A surface that mixes positive charges, aromatic rings and exposed backbone poses an awkward chemical problem. Its polar groups are comfortable in water, so a binder that covers them must offer partners in return, while also fitting the rings closely. Our example is a bacterial transcription regulator, a PadR N-terminal domain-containing protein, and the binder is a 94-residue minibinder.

Target sequence: MEPCILLLLSKGPSHGYGLLDDLEKQCGETPDVGNLYRTLRRMEKDGWVSSNWGTGENGPKKRVYELTDDGKEFLHSWAGGLEKNKELIDRFLEGFKKQFGREGDK

Starting binder: SSFLEKALKELKDKLLSVDPDNIAEEDYKYIVGDFDGILEYLVAEDDKEELKIILNKKKLVTKRYYLSRGEEKEFEKYLESDDYQFHKNFANSN

Co-folded model of the target and the binder:
Amino acid sequence: MEPCILLLLSKGPSHGYGLLDDLEKQCGETPDVGNLYRTLRRMEKDGWVSSNWGTGENGPKKRVYELTDDGKEFLHSWAGGLEKNKELIDRFLEGFKKQFGREGDK
Amino acid sequence: SSFLEKALKELKDKLLSVDPDNIAEEDYKYIVGDFDGILEYLVAEDDKEELKIILNKKKLVTKRYYLSRGEEKEFEKYLESDDYQFHKNFANSN
Repeated sequence: MEPCILLLLSKGPSHGYGLLDDLEKQCGETPDVGNLYRTLRRMEKDGWVSSNWGTGENGPKKRVYELTDDGKEFLHSWAGGLEKNKELIDRFLEGFKKQFGREGDK
Repeated sequence: SSFLEKALKELKDKLLSVDPDNIAEEDYKYIVGDFDGILEYLVAEDDKEELKIILNKKKLVTKRYYLSRGEEKEFEKYLESDDYQFHKNFANSN
């Protein structure tokens, strides 16, 4: 959930319910409301995300979440790690396929 | 929004049914996120009456949790927190 929240916030600030919808539609995750807000609280405590009671200019305010510089740095590091892991997984599966792929493996 | 409204109604009912006299530490930290989500929604909807009900429940749960553990200073910190003060003031504004 956290990497997808960072990625979504890299596109611009958002409020919590916007993130909930976007996590489902763009990341295939289905977090409940409580889990999302627990995660946002943790990410804010860790300094990856910041929030304020934003832009309800003549109406009700919403808490707006933004990616911090530290959060952006962490997102890039996470993506690099995922790419490396994907390369290792692809290399393994290629080797497995060469060894067993034509023998009718499961 | 009908899906979201149903999910929020179910979460509100769950939170209002919480027994403040029997909350383990891991359960308390868990339900605080549920309270935060509902309170943020109610601020956005400008629903001061419902927000006051939910805020009072969160206050009661938080009070019983900390006092049962002899942690009166932690409850005082909660009452002084930016979020509690924001919600309290929002609930009492016109």

All structures and effects described here are computed, and none is measured. The starting binder has no reliably predicted position on the target. Each variant is made from the best design so far, the current lead, and compared with it.

## Variant 1: I38Y/D46I

Computed against the current lead, I38Y/D46I is negative for binding. An aromatic ring replaces a branched side chain in the binder's helix 2, and a loop loses an acid. Neither design docks reliably, so contacts cannot explain the decline.

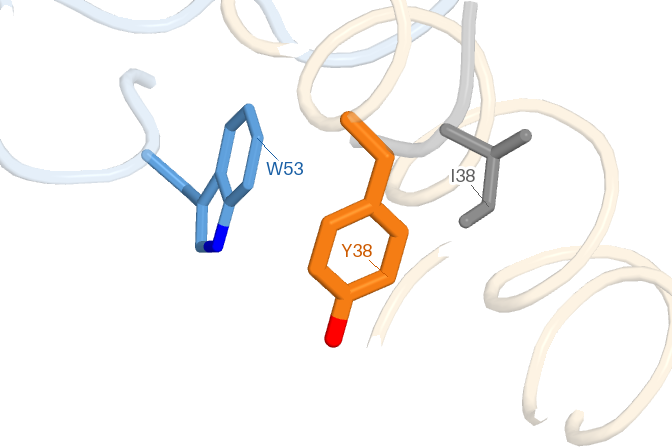
I38Y near the target's W53, with the old binder laid onto the new pose; in close-ups the old side chain is gray, the new one orange and the target's residues blue. Dashes in these pictures mark polar contacts in a single prediction; the text goes by what most predictions agree on, which may be fewer bonds.

## Variant 2: A44R/E45M

The takeaway for A44R/E45M is that predicted binding deteriorates. Together these mutations make helix 2 more positive, which might sit poorly with a site rich in arginine and lysine. With the placement still unresolved, that is only a guess.

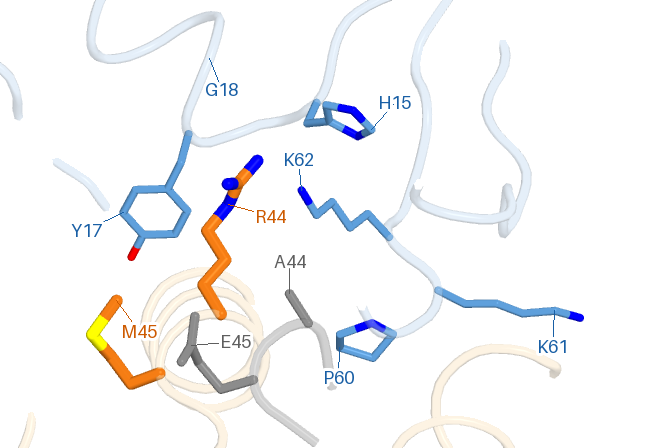
A44R/E45M with the target's Y17, P60, K61 and K62.

## Variant 3: L4S/G33E

The L4S/G33E variant's modelled engagement with the target likely fades. Helix 1 loses a hydrophobic side chain, and helix 2 gains an acid where it had only a hydrogen. No dependable interface emerges to show which matters.

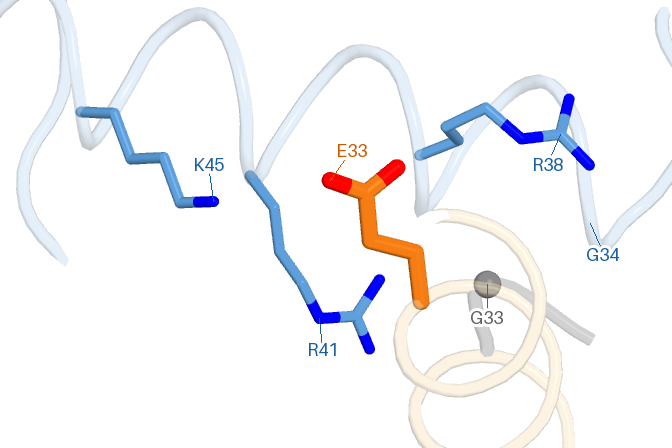
G33E with the target's G34, R38, R41 and K45.

## Variant 4: K29E

Introducing K29E leaves predicted affinity about unchanged. The charge reversal in helix 2 brings only a glancing contact between the new glutamate and the target's R38. The starting design remains the lead.

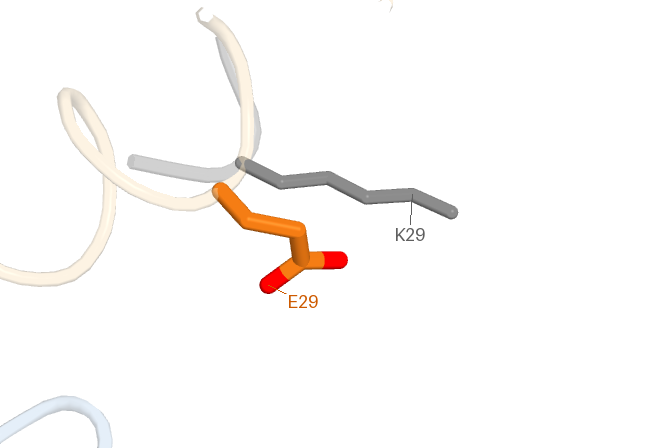
K29E, with no target residue close enough to draw.

## Variant 5: L8N/G33Y

For L8N/G33Y, we'd expect weaker binding than the current lead's. Helix 1 again trades a leucine for a polar residue, and the binder's G33 becomes a bulky ring. Either could be costly, but the docking is too uncertain to say.

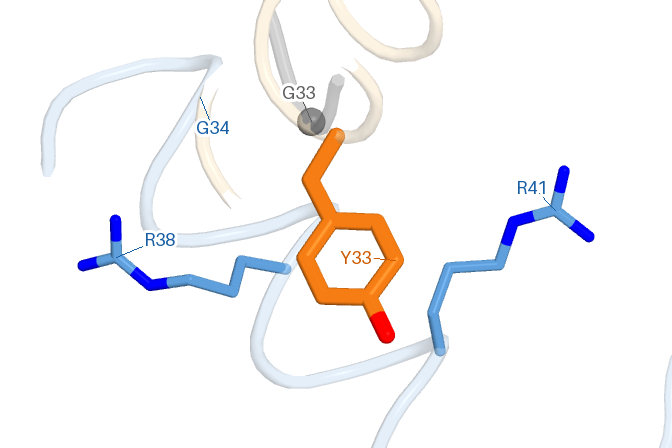
G33Y with the target's G34, R38 and R41.

## Variant 6: D82E

The computed verdict on D82E is essentially unchanged binding. This mutation in helix 5 keeps the charge and adds one methylene, and the binder still finds no settled position.

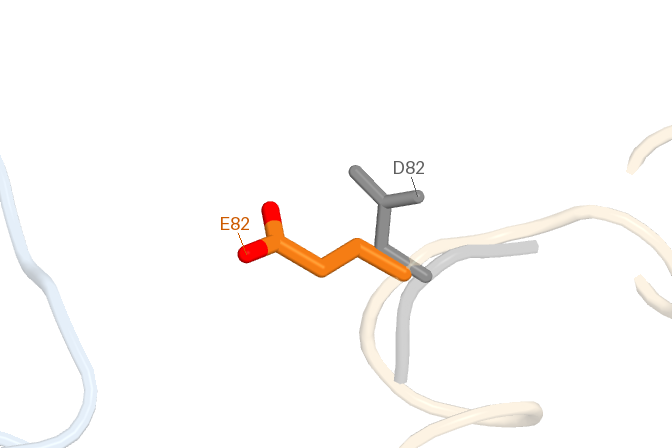
D82E, with no target residue within drawing range.

## Variant 7: D34Y/G37V

Modelled against the current lead, D34Y/G37V is unfavorable for binding. Both side chains in helix 2 grow, and a negative charge disappears. There are no trustworthy contacts before or after to interpret.

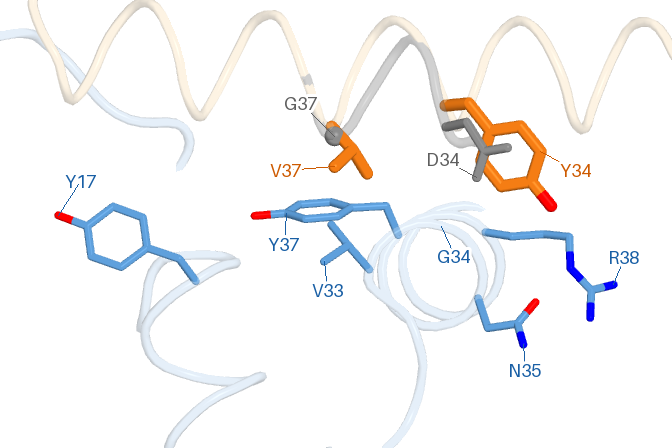
D34Y/G37V with the target's Y17, V33, G34, Y37 and R38.

## Variant 8: H87L

With H87L, predicted binding improves. The binder now takes a defined position, with L87 in helix 5 resting against W53 on a target strand. Leucine can cover an indole ring without burying polar atoms as histidine would, which plausibly anchors this end of the interface. Because the mutation comes alone, it earns the credit, and this variant becomes the lead.

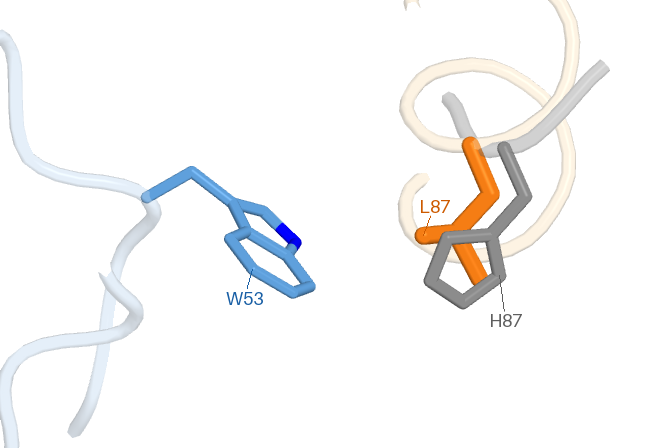
H87L with the target's W53.

## Variant 9: G33A/D34P

The G33A/D34P variant's predicted engagement falls sharply. In the lead, the binder's G33 grazes the target's G34, Y37 and R38, while its D34 forms a salt bridge with R38 despite lying near the target's acidic D32. The variant no longer docks reliably. Proline removes that bridge and tends to disrupt helices, and even alanine's methyl may crowd a close approach. We cannot separate these effects.

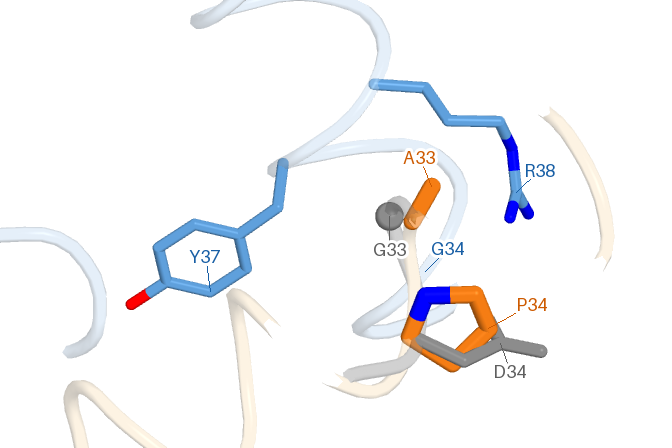
G33A/D34P, laid onto the earlier design's pose, with the target's G34, Y37 and R38.

## Variant 10: L4K/G37M

Introducing L4K/G37M greatly lowers predicted affinity. Both positions meet the target's Y17 in the lead: L4 lies against it, and the backbone of G37 hydrogen-bonds to it. After mutation, the placement dissolves into uncertainty. Lysine puts a charge into a hydrophobic contact, while methionine may fill the space that lets the backbone approach.

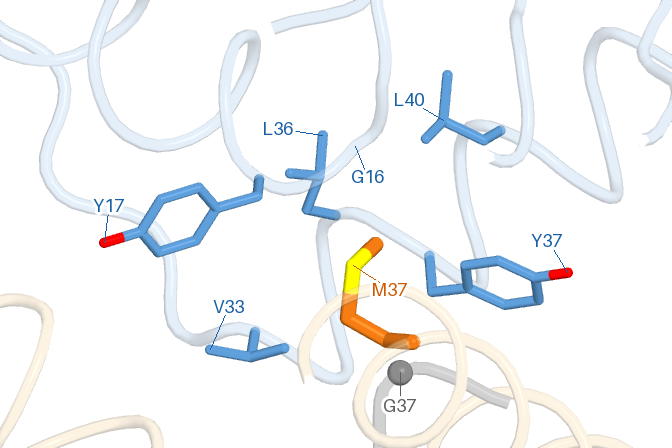
G37M with the target's G16, Y17, V33 and Y37.

## Variant 11: K29E/D83N

We'd expect K29E/D83N to bind more strongly than the current lead. The binder's K29 has no lasting contact, whereas E29 forms salt bridges with the target's R41 and K45. In helix 5, D83 gives up its salt bridge with the target's R63, but N83 packs against that arginine and hydrogen-bonds to W53.

Elsewhere, the binder's V32 settles against the target's R41, and its K58 no longer sits near that like charge. The binder's D36 loses a bridge to R41, and its E40 loses a hydrogen bond to the target's G16 backbone. K29E alone made little difference in the starting design, so it may need an already anchored binder, or D83N may supply the gain. Both mutations carry forward.

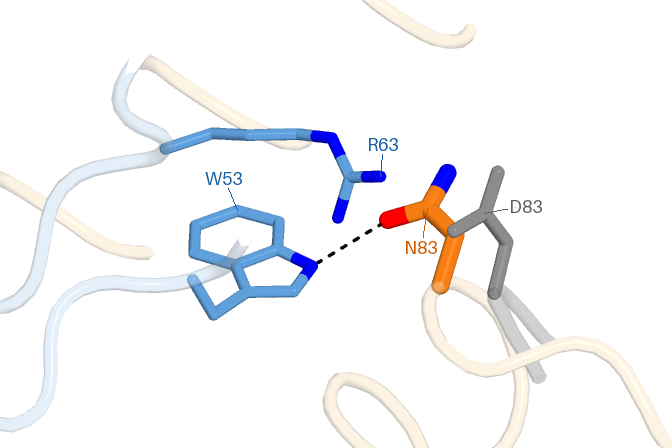
D83N with the target's W53 and R63.

## Variant 12: G37L/N83D

The modelled verdict on G37L/N83D is greatly reduced binding. The lead's G37 backbone bond to the target's Y17 and its N83 contacts with W53 and R63 give way to an unresolved complex. An earlier lead docks with D83, so suspicion falls on the leucine. Valine, methionine and leucine at binder position 37 all accompany losses, consistent with a lack of room, though none is tested alone.

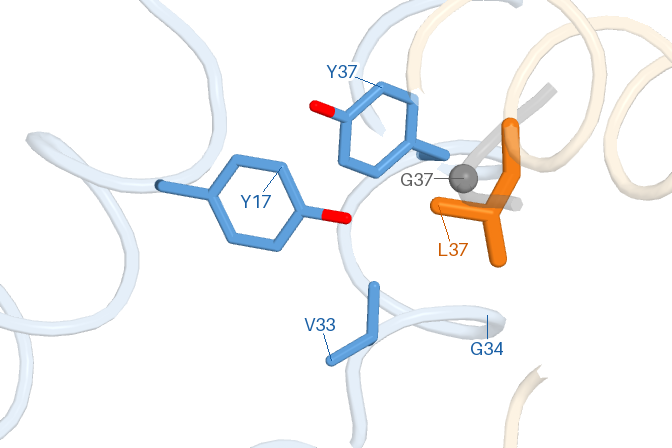
G37L with the target's Y17, V33, G34 and Y37.

## Variant 13: V32I/T62V

Computed against the current lead, V32I/T62V is roughly flat for binding. The binder's I32 leans on the target's R41 just as valine does, and position 62 in helix 3 makes no persistent contact either way. The binder's L8, L11 and E29 gain packing on the target's Y17, V33 and R38, respectively, but its Y30 and D34 lose polar bonds to R38. These changes may cancel, and the lead stays.

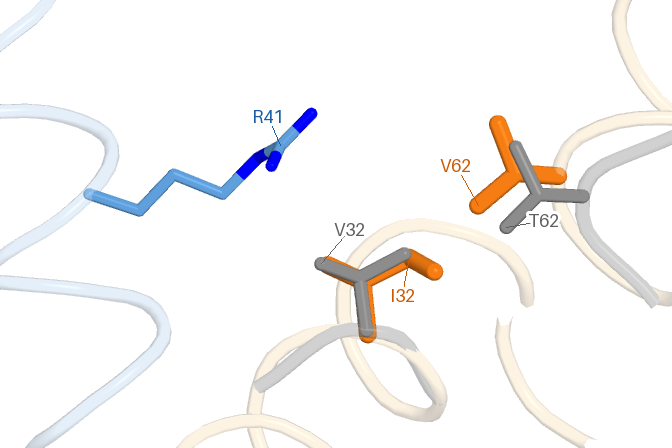
V32I/T62V with the target's R41.

## Variant 14: E40M

The takeaway for E40M is that predicted binding deteriorates severely. The binder's E40, in helix 2, packs among the target's Y37, W53, R63 and Y65 and hydrogen-bonds to both tyrosines. Methionine keeps most of the packing but loses both bonds and the contact with Y65. The binder's Y30 and D34 also lose their bonds to the target's R38.

An aromatic pocket can look like a home for a hydrophobic residue. Here, however, two hydroxyls and a nearby arginine appear to call for a carboxylate.

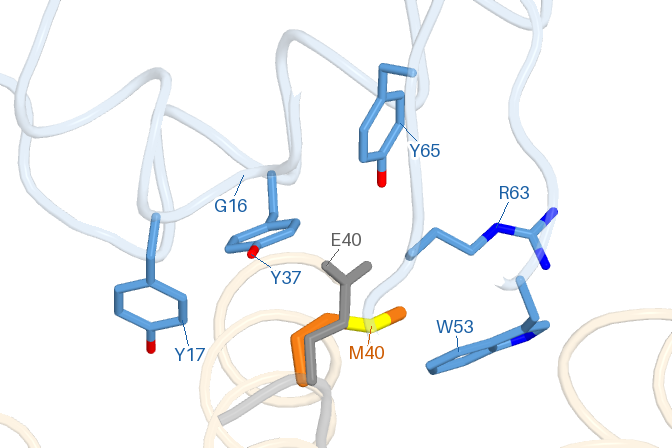
E40M with the target's Y37, W53, R63 and Y65.

## Variant 15: V32A/D34V

The V32A/D34V variant's modelled engagement likely intensifies. The binder's smaller A32 still touches the target's R41, while position 34 trades its salt bridge with R38 for packing on the target's G34. The binder shifts, bringing its F3 against the target's Y17, L20 and V33. The binder's Y30 loses its backbone bond to R38, and its D36 loses packing on the target's Y37.

The new hydrophobic contacts plausibly outweigh these losses. Valine may suit the exposed surface of a glycine better than the bulky tyrosine or helix-breaking proline tried earlier, although each comes with a second mutation. This pair shares the credit and enters the lead.

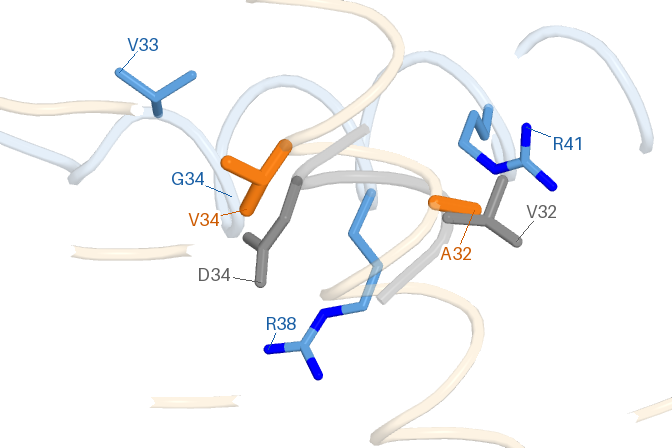
V32A/D34V with the target's V33, G34, R38 and R41.

## Variant 16: D19N

Introducing D19N leaves computed affinity about where it is. Neither the acid nor the amide in this binder loop holds a contact with the target, and the mutation is not kept.

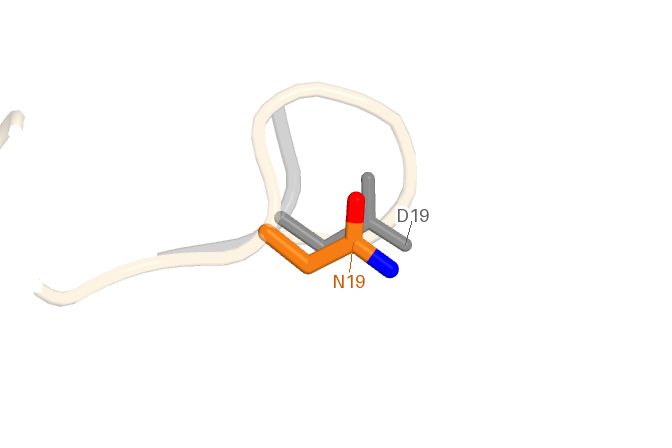
D19N, with no target residue near enough to show.

## Variant 17: N89K

For N89K, we'd expect binding on par with the current lead's. Although neighboring residues in helix 5 meet the target, neither asparagine nor lysine here does so consistently. The lead is unchanged.

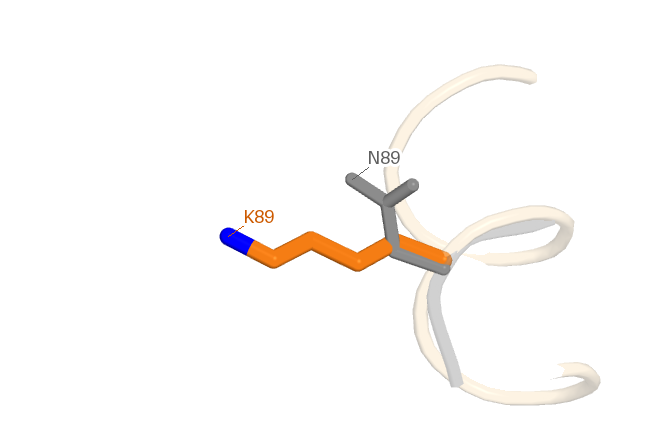
N89K, with no target residue close enough to appear.

## What this target wants

The best design is variant 15, carrying K29E/V32A/D34V/D83N/H87L. It is predicted to bind far better than the start, with a confidently modelled interface.

Final binder: SSFLEKALKELKDKLLSVDPDNIAEEDYEYIAGVFDGILEYLVAEDDKEELKIILNKKKLVTKRYYLSRGEEKEFEKYLESDNYQFLKNFANSN

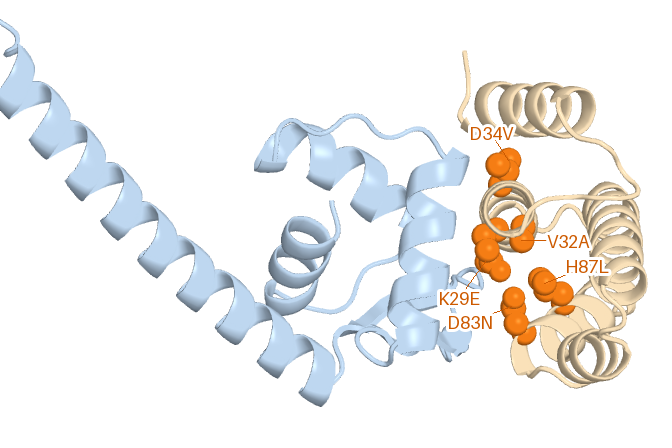
The final complex, with the target pale blue, the binder pale orange and side chains that differ from the start as orange spheres.

The predictions favor hydrophobic cover on two patches. The binder's L87, F86 and V43 gather on the target's W53, while its F3 covers Y17, L20 and V33. Between them, the binder's E40 supplies a carboxylate for the target's Y37 and Y65. Positions 87 and 40 have the clearest evidence, since each is changed alone.

The favored design also answers the target's R41 with the binder's acidic E29 and D36, and E29 reaches K45 as well. A neutral amide at binder position 83 hydrogen-bonds to the target's W53 and R63. Compact nonpolar residues suit binder positions 32 and 34, and the binder's Y30 lies across the target's D32, G34, N35 and R38.

The predictions argue against making the binder's E40 hydrophobic. More tentatively, they disfavor enlarging its G33 or G37, putting proline in helix 2, or replacing the helix 1 leucines with polar residues. Conservative or noncontacting changes at binder positions 19, 62, 82 and 89 offer little expected gain.